# Designing a nanobody against NrdH-redoxin

The target is NrdH-redoxin from Actinomycetota: MSPLLRRKSPEPADRTVTLVAKPGCHLCDEAREVIVRVTAELGAAFEEKDITQDEELYRRYWEQIPVTLVDGRQHDFWRVDESRLRKALGA

The starting nanobody, numbered sequentially along its chain: QVQLQESGGGLVQAGGSLRLSCKASGIIFKDYPMTWYRQAPGKERELVALISDDGLTLTVDSVKGRFTISRDNVQNTVYLEMNNLKPEDTAVYYCNAFNFDTRERYWGQGTQVTVSS

Modelled complex:
Amino acid sequence: MSPLLRRKSPEPADRTVTLVAKPGCHLCDEAREVIVRVTAELGAAFEEKDITQDEELYRRYWEQIPVTLVDGRQHDFWRVDESRLRKALGA
Amino acid sequence: QVQLQESGGGLVQAGGSLRLSCKASGIIFKDYPMTWYRQAPGKERELVALISDDGLTLTVDSVKGRFTISRDNVQNTVYLEMNNLKPEDTAVYYCNAFNFDTRERYWGQGTQVTVSS
């Protein structure tokens, strides 16, 4: 099977998980722990955006944080379910 | 128990100014984003301005340049300075505190602002 055909779904290593959060947010810390562990295990990229550093992010997300995006699309908010995140990443 | 008490409303002529205050107790005030909402008769309650726990401020377009939100973490008080008031600013103004961890909102009793033409 060619590598192209086997990659009809993105590989976890081709995916990016973005945590939208702020300092001092306990639910954000809990979400970060899950996301960092899952992305490290699966080889996915992880990035974090601090809403206190960006007015547009704050306006958009402040009531929903923590917000988890997979490849820029909203996946989850408040809490992160590990199994749902793995599934979203193609594992 | 959480209490929010608004004050500073009243009757003012168009073009005038008011400063609203909201004193908070029962929370670690410096940790809470604070907002002002308003509700005109027959309308839904709407956001007016927000100040984050670390001092970022946002105002809605209809009051941008006229209203300023600020906070004093020593006095546990959030303020709304309202300038160049217009009749459409007539509403009951409520302050609100939001808890990021519990998602609870705490509301004050409201203070009436009436702007005569």

Every structure and binding effect described here comes from a model's predictions, and none is an experimental measurement.

## The binder's CDR loops

What happens when the starting nanobody takes S52W in CDR2 and R103Y in CDR3? The pair is expected to hurt. A small polar side chain and a long, positively charged one both give way to aromatic rings. Neither the start nor this design can be placed on the target with confidence, so there are no contacts to explain the difference. The start remains the incumbent, the best design so far and the one on which the next substitutions are made.

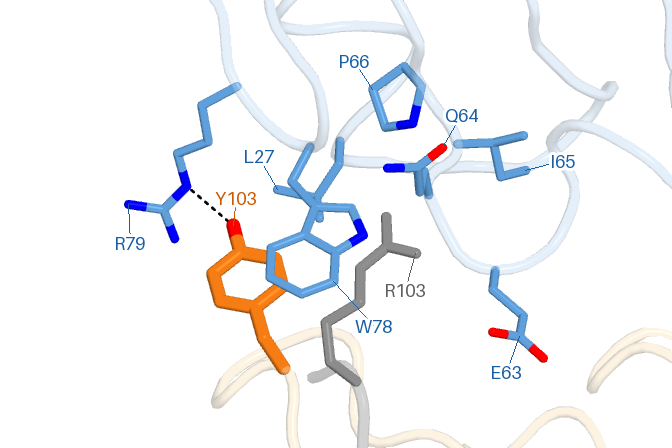
R103Y near target L27, E63, I65 and W78, with the old side chain in gray, the new one in orange and the target's residues in blue. These views use one predicted model apiece and draw its polar contacts as dashes; the discussion ignores those that don't recur across predictions.

What about P33L in CDR1 together with D53E in CDR2? The predicted effect is positive, and this design becomes the incumbent. The nanobody now settles into a defined position, with its L33 against target Y58 and W62 and its E53 in a salt bridge with target K22. Leucine offers the aromatic rings a longer, more flexible hydrophobic side chain than proline, while glutamate carries its charge one carbon farther than aspartate. Either change, or both, could account for the gain.

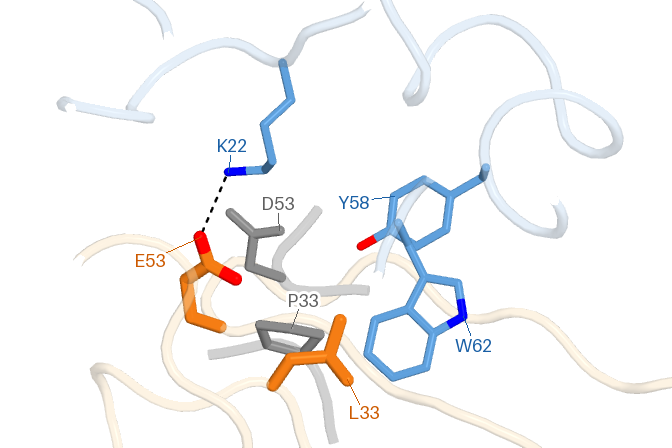
P33L and D53E, shown with target K22, Y58 and W62.

How does L50D in CDR2 fare? It brings a large predicted loss. The binder's L50 lies against target Y58 and W62, the same helix residues that L33 touches, and with aspartate there the model finds no reliable placement. The likely reason is that a charged group gives up favorable contact with water to sit against these rings and gets little in return.

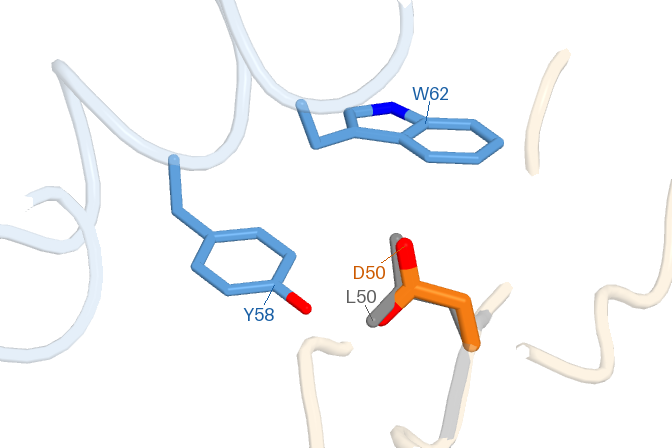
L50D laid onto the earlier design's pose, beside target Y58 and W62.

## CDR3, target H26 and the aromatic patch

What do D101V and R103H do in CDR3? They are expected to hurt badly. In the incumbent, D101 rests against target H26 and hydrogen bonds to both its side chain and its backbone. The binder's R103 lies along target L27 and W78 and hydrogen bonds to the backbone of E63 and I65. The new design has no dependable pose. Valine's side chain cannot form hydrogen bonds and histidine lacks arginine's reach, so both may contribute.

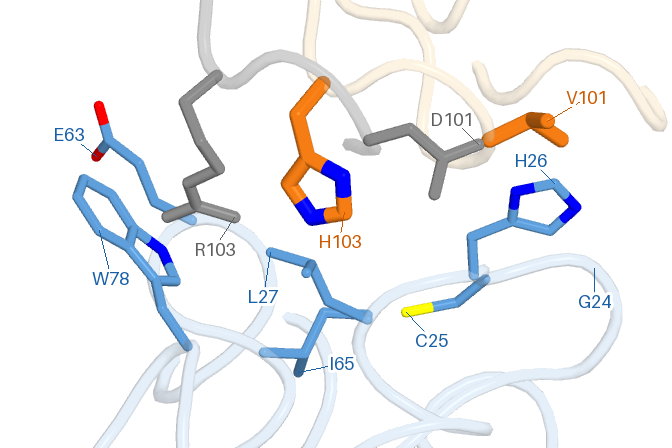
D101V and R103H, with target H26, L27, E63, I65 and W78.

And D101G on its own? The predicted effect is negative, though less severe than for the previous pair. Glycine removes the side chain that meets target H26, and the nanobody's position becomes uncertain. As this is the only substitution, the cost belongs to position 101, probably through lost hydrogen bonds and perhaps a floppier loop.

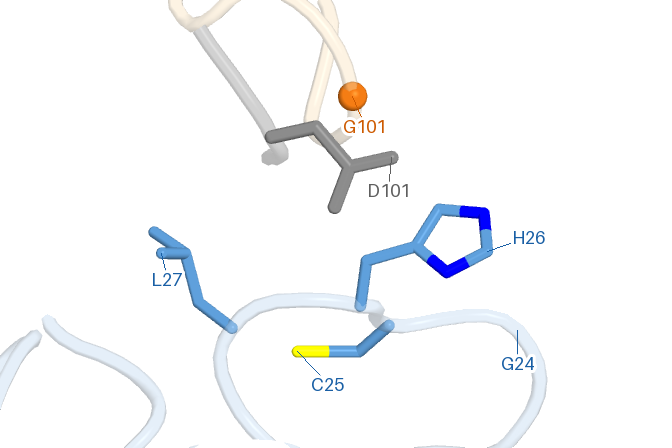
D101G beside target G24, C25, H26 and L27.

How does the design respond to L33W in CDR1 with F98L in CDR3? The result is a large predicted loss. The incumbent's L33 touches target Y58 and W62, and its F98 also leans on W62. With one enlarged and the other shrunk, no convincing complex emerges. Both new side chains are hydrophobic, which suggests that shape matters on this patch as well as oiliness.

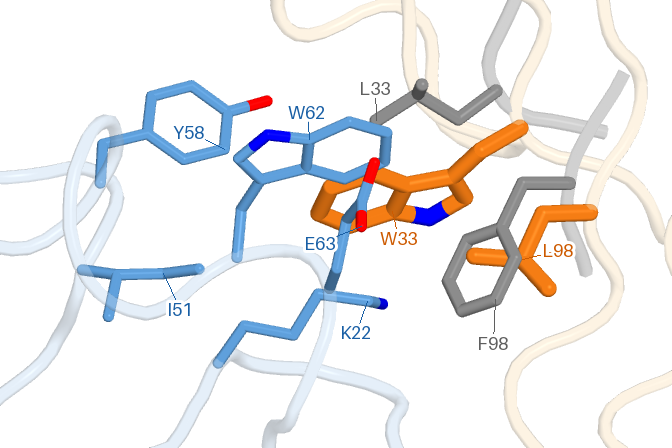
L33W and F98L near target K22, Y58 and W62.

Does D101E make a difference? The predicted effect is about neutral, and the incumbent keeps D101. Glutamate still touches target H26 and bonds to its backbone, but the bond to the histidine side chain goes and the nanobody shifts. Binder L33 and L50 leave target W62, and binder L56 leaves target T52. In exchange, L33 meets target K22, L56 meets target P23, and binder T35 hydrogen bonds to target Y58. The longer acid seems to be accommodated through trades that roughly cancel.

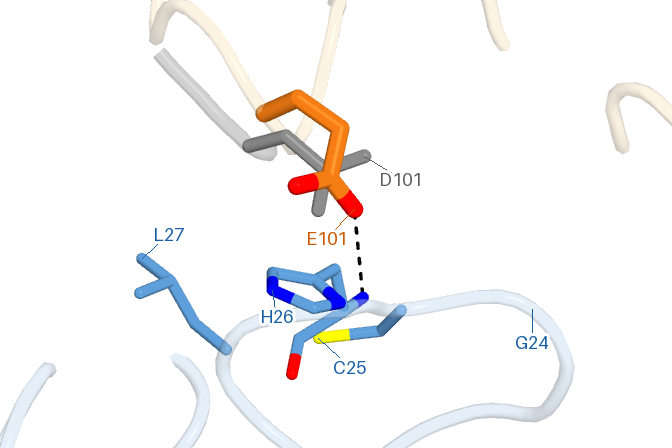
D101E alongside the target stretch from G24 to L27.

What follows from pairing L33S with L50N? This design is expected to hurt considerably. Both binder leucines cover target Y58 and W62 in the incumbent, and with serine and asparagine in their place the model cannot settle on a pose. As with L50D, a reasonable reading is that polar side chains make poor partners for these aromatic faces.

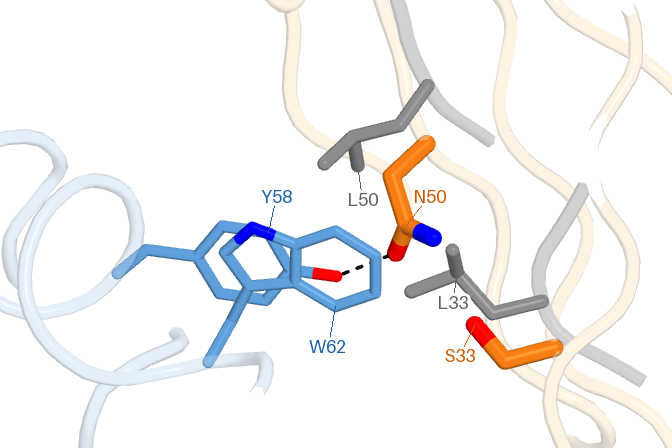
L33S and L50N, with target Y58 and W62.

## CDR2, its neighboring loops and target K22

What if CDR2 takes E53W and L58Y? The predicted effect is strongly negative. The incumbent's E53 pairs with target K22, while its L58 sits against target E55, Y58 and R59. Tryptophan cannot form that salt bridge, and tyrosine may crowd the space that leucine fills. The design has no trustworthy pose to help separate these possibilities.

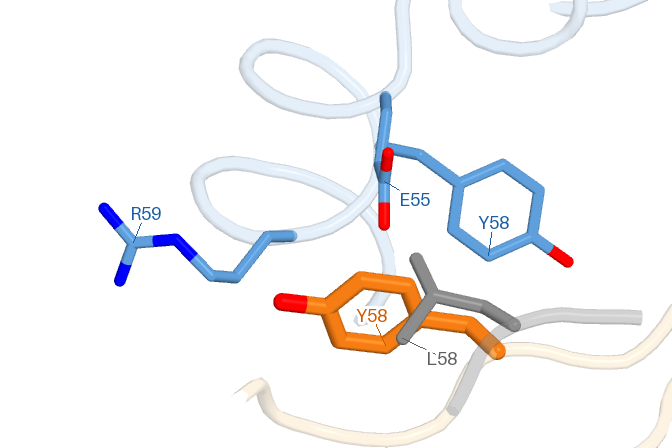
The binder's L58Y beside target E55, Y58 and R59.

How do two tyrosines, L33Y and L56Y, work out? Together they give a large predicted loss. Before the change, binder L33 contacts target Y58 and W62, and binder L56 contacts target T52 and Y58. Afterward the placement is unresolved. One ring or both may be too bulky, but this design alone cannot say which.

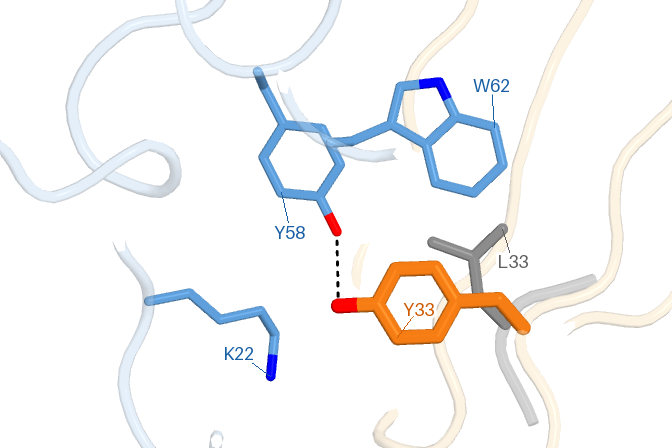
L33Y near target K22, Y58 and W62.

What comes of E53D combined with R103S? They are expected to hurt a great deal. Returning binder position 53 to aspartate shortens the acid that reaches target K22. Serine at 103 is probably too small to span target L27, W78 and the backbone of E63 and I65 as arginine does. No clear pose survives, and lost reach at either site could be responsible.

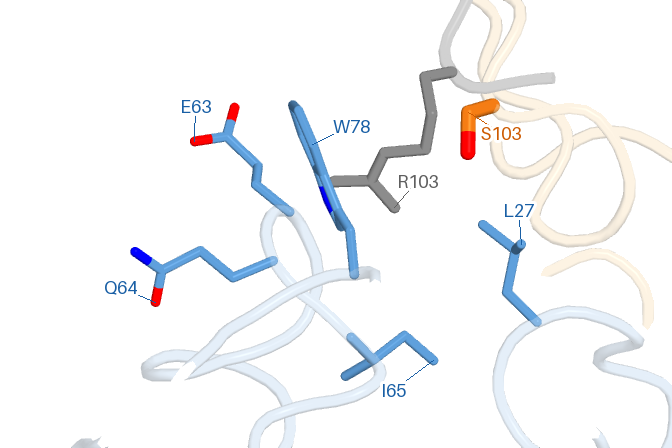
R103S with target L27, E63, I65 and W78.

What does L56Y do by itself? It yields a predicted gain and is carried into the new incumbent. Tyrosine touches the same target residues as leucine, T52 and Y58, and nearby the binder's D54 gains a salt bridge to target K22. The broader ring may seat CDR2 in a way that favors this pairing. The result also suggests that the loss with two tyrosines comes from L33Y, alone or in combination with L56Y.

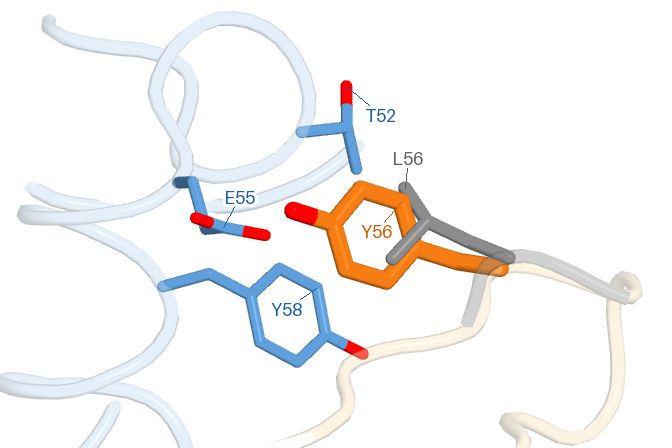
L56Y next to target T52, E55 and Y58.

Where do D54L and D101G take this incumbent? They lead to a steep predicted loss. Leucine removes the charge that pairs with target K22, glycine removes the side chain that touches target H26 and bonds to its backbone, and the complex is no longer well defined. D101G alone costs the previous incumbent less, so D54L probably adds to the damage, although the backgrounds differ.

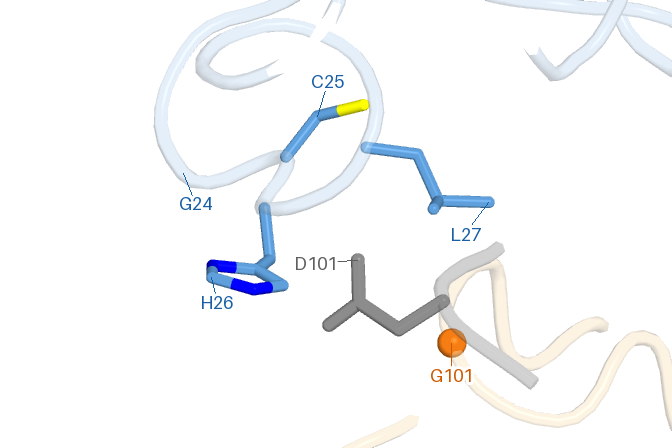
D101G with target H26 and its neighbors G24, C25 and L27.

## Around target Y58 and W78

What is the effect of L50M with R103K? The pair is expected to hurt substantially. A pose is still predicted, in which binder M50 touches target T52 and Y58 where leucine touches Y58 and W62. Binder K103 keeps target W78 and the hydrogen bond to the I65 backbone, but loses L27 and the bond to the E63 backbone. Lysine's single amino group may be unable to bridge sites as arginine's broad, flat tip does, though the lost W62 contact could matter as much.

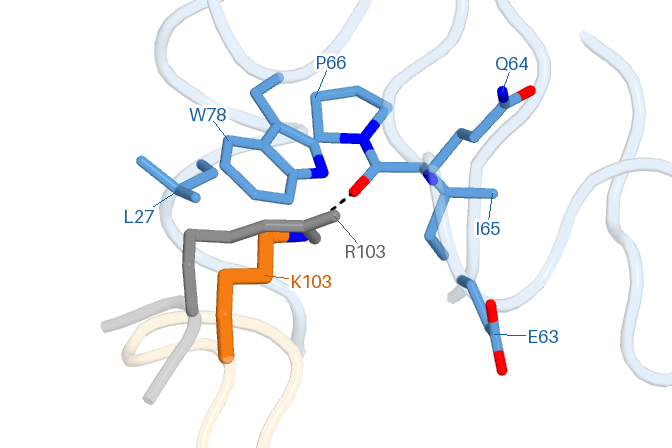
R103K among target L27, E63, I65 and W78.

How about D31L in CDR1 and S52G in CDR2? They are expected to help, and both pass into the incumbent. The contacts do not explain why. Binder position 31 has no consistent contact with the target before or after, and position 52 only grazes target Y58 as either serine or glycine. An effect on loop shape or overall charge is possible, and neither substitution can be credited separately.

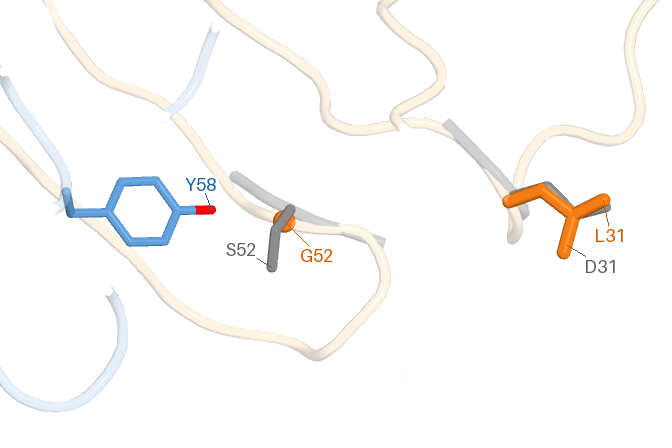
D31L and S52G, shown with target Y58.

What happens with L58I and D101S? The predicted effect is sharply negative. Binder I58 keeps leucine's contacts with target E55, Y58 and R59. Binder S101 still bonds to the backbone of target H26, but no longer rests against that residue or bonds to its side chain. The reduced contact with H26 is a plausible cause, since the neutral D101E stays pressed against it, but isoleucine's different branching may also carry a cost.

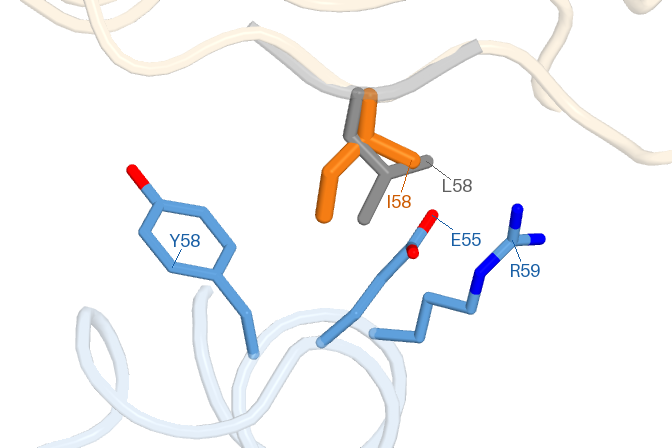
The binder's L58I near target E55, Y58 and R59.

What do Y56S and R103N bring? They produce a large predicted loss. The incumbent's Y56 lies against target T52 and Y58, while its R103 touches target W78 and bonds to the backbone of E63 and I65. With shorter polar residues at both sites, the model cannot place the nanobody reliably, presumably because too much contact surface and reach are gone.

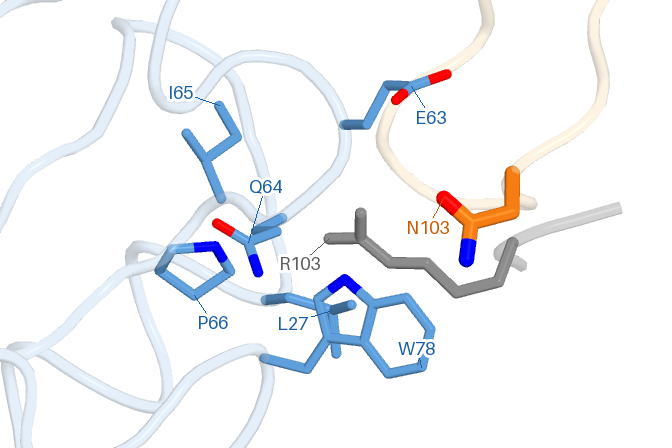
R103N beside target E63, I65 and W78.

## What this target wants from a binder

The best design overall carries D31L, P33L, S52G, D53E and L56Y. It shows a large predicted gain over the start, with moderate confidence in the modelled interface.

Its sequence is: QVQLQESGGGLVQAGGSLRLSCKASGIIFKLYLMTWYRQAPGKERELVALIGEDGYTLTVDSVKGRFTISRDNVQNTVYLEMNNLKPEDTAVYYCNAFNFDTRERYWGQGTQVTVSS

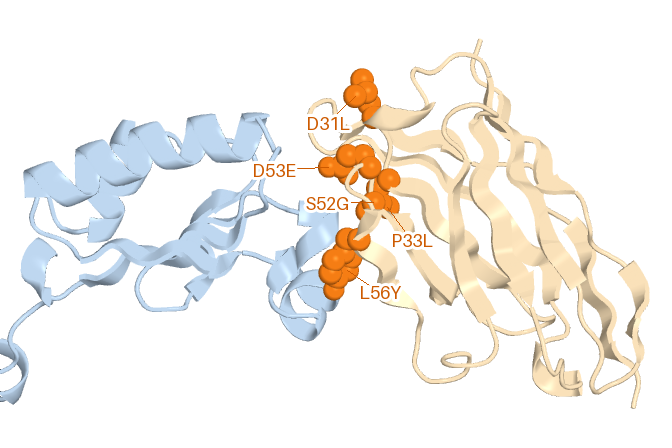
The whole final complex, with the target in pale blue, the binder in pale orange and the side chains that differ from the start as orange spheres.

The predictions favor well-fitted hydrophobic cover for target Y58 and W62. Binder leucines 33 and 50 touch both rings, L58 and Y56 meet target Y58, and F98 and F100 meet W62. Tyrosine is preferred to leucine at position 56. L31 and G52 are favored as a pair, for reasons the contacts leave open.

Around that patch, the favored design places acids at binder positions 53 and 54 to pair with target K22. It also has an acid at 101 for target H26, where aspartate and glutamate do about equally well. Arginine at 103 reaches target W78 and the backbone of E63 and I65, and every design that replaces it fares worse, though always with a second substitution present. Binder K64 and R105 form modelled salt bridges with target E55 and E63 respectively, with K64 also close to the like charge of target R59. Neither is tested by substitution, nor is F100.

The predictions argue most directly against aspartate at binder position 50 and glycine at 101. The paired substitutions also caution against large rings or a small polar residue at 33, against removing the acids that face target K22, and against assuming that a chemically similar side chain will fit the same space.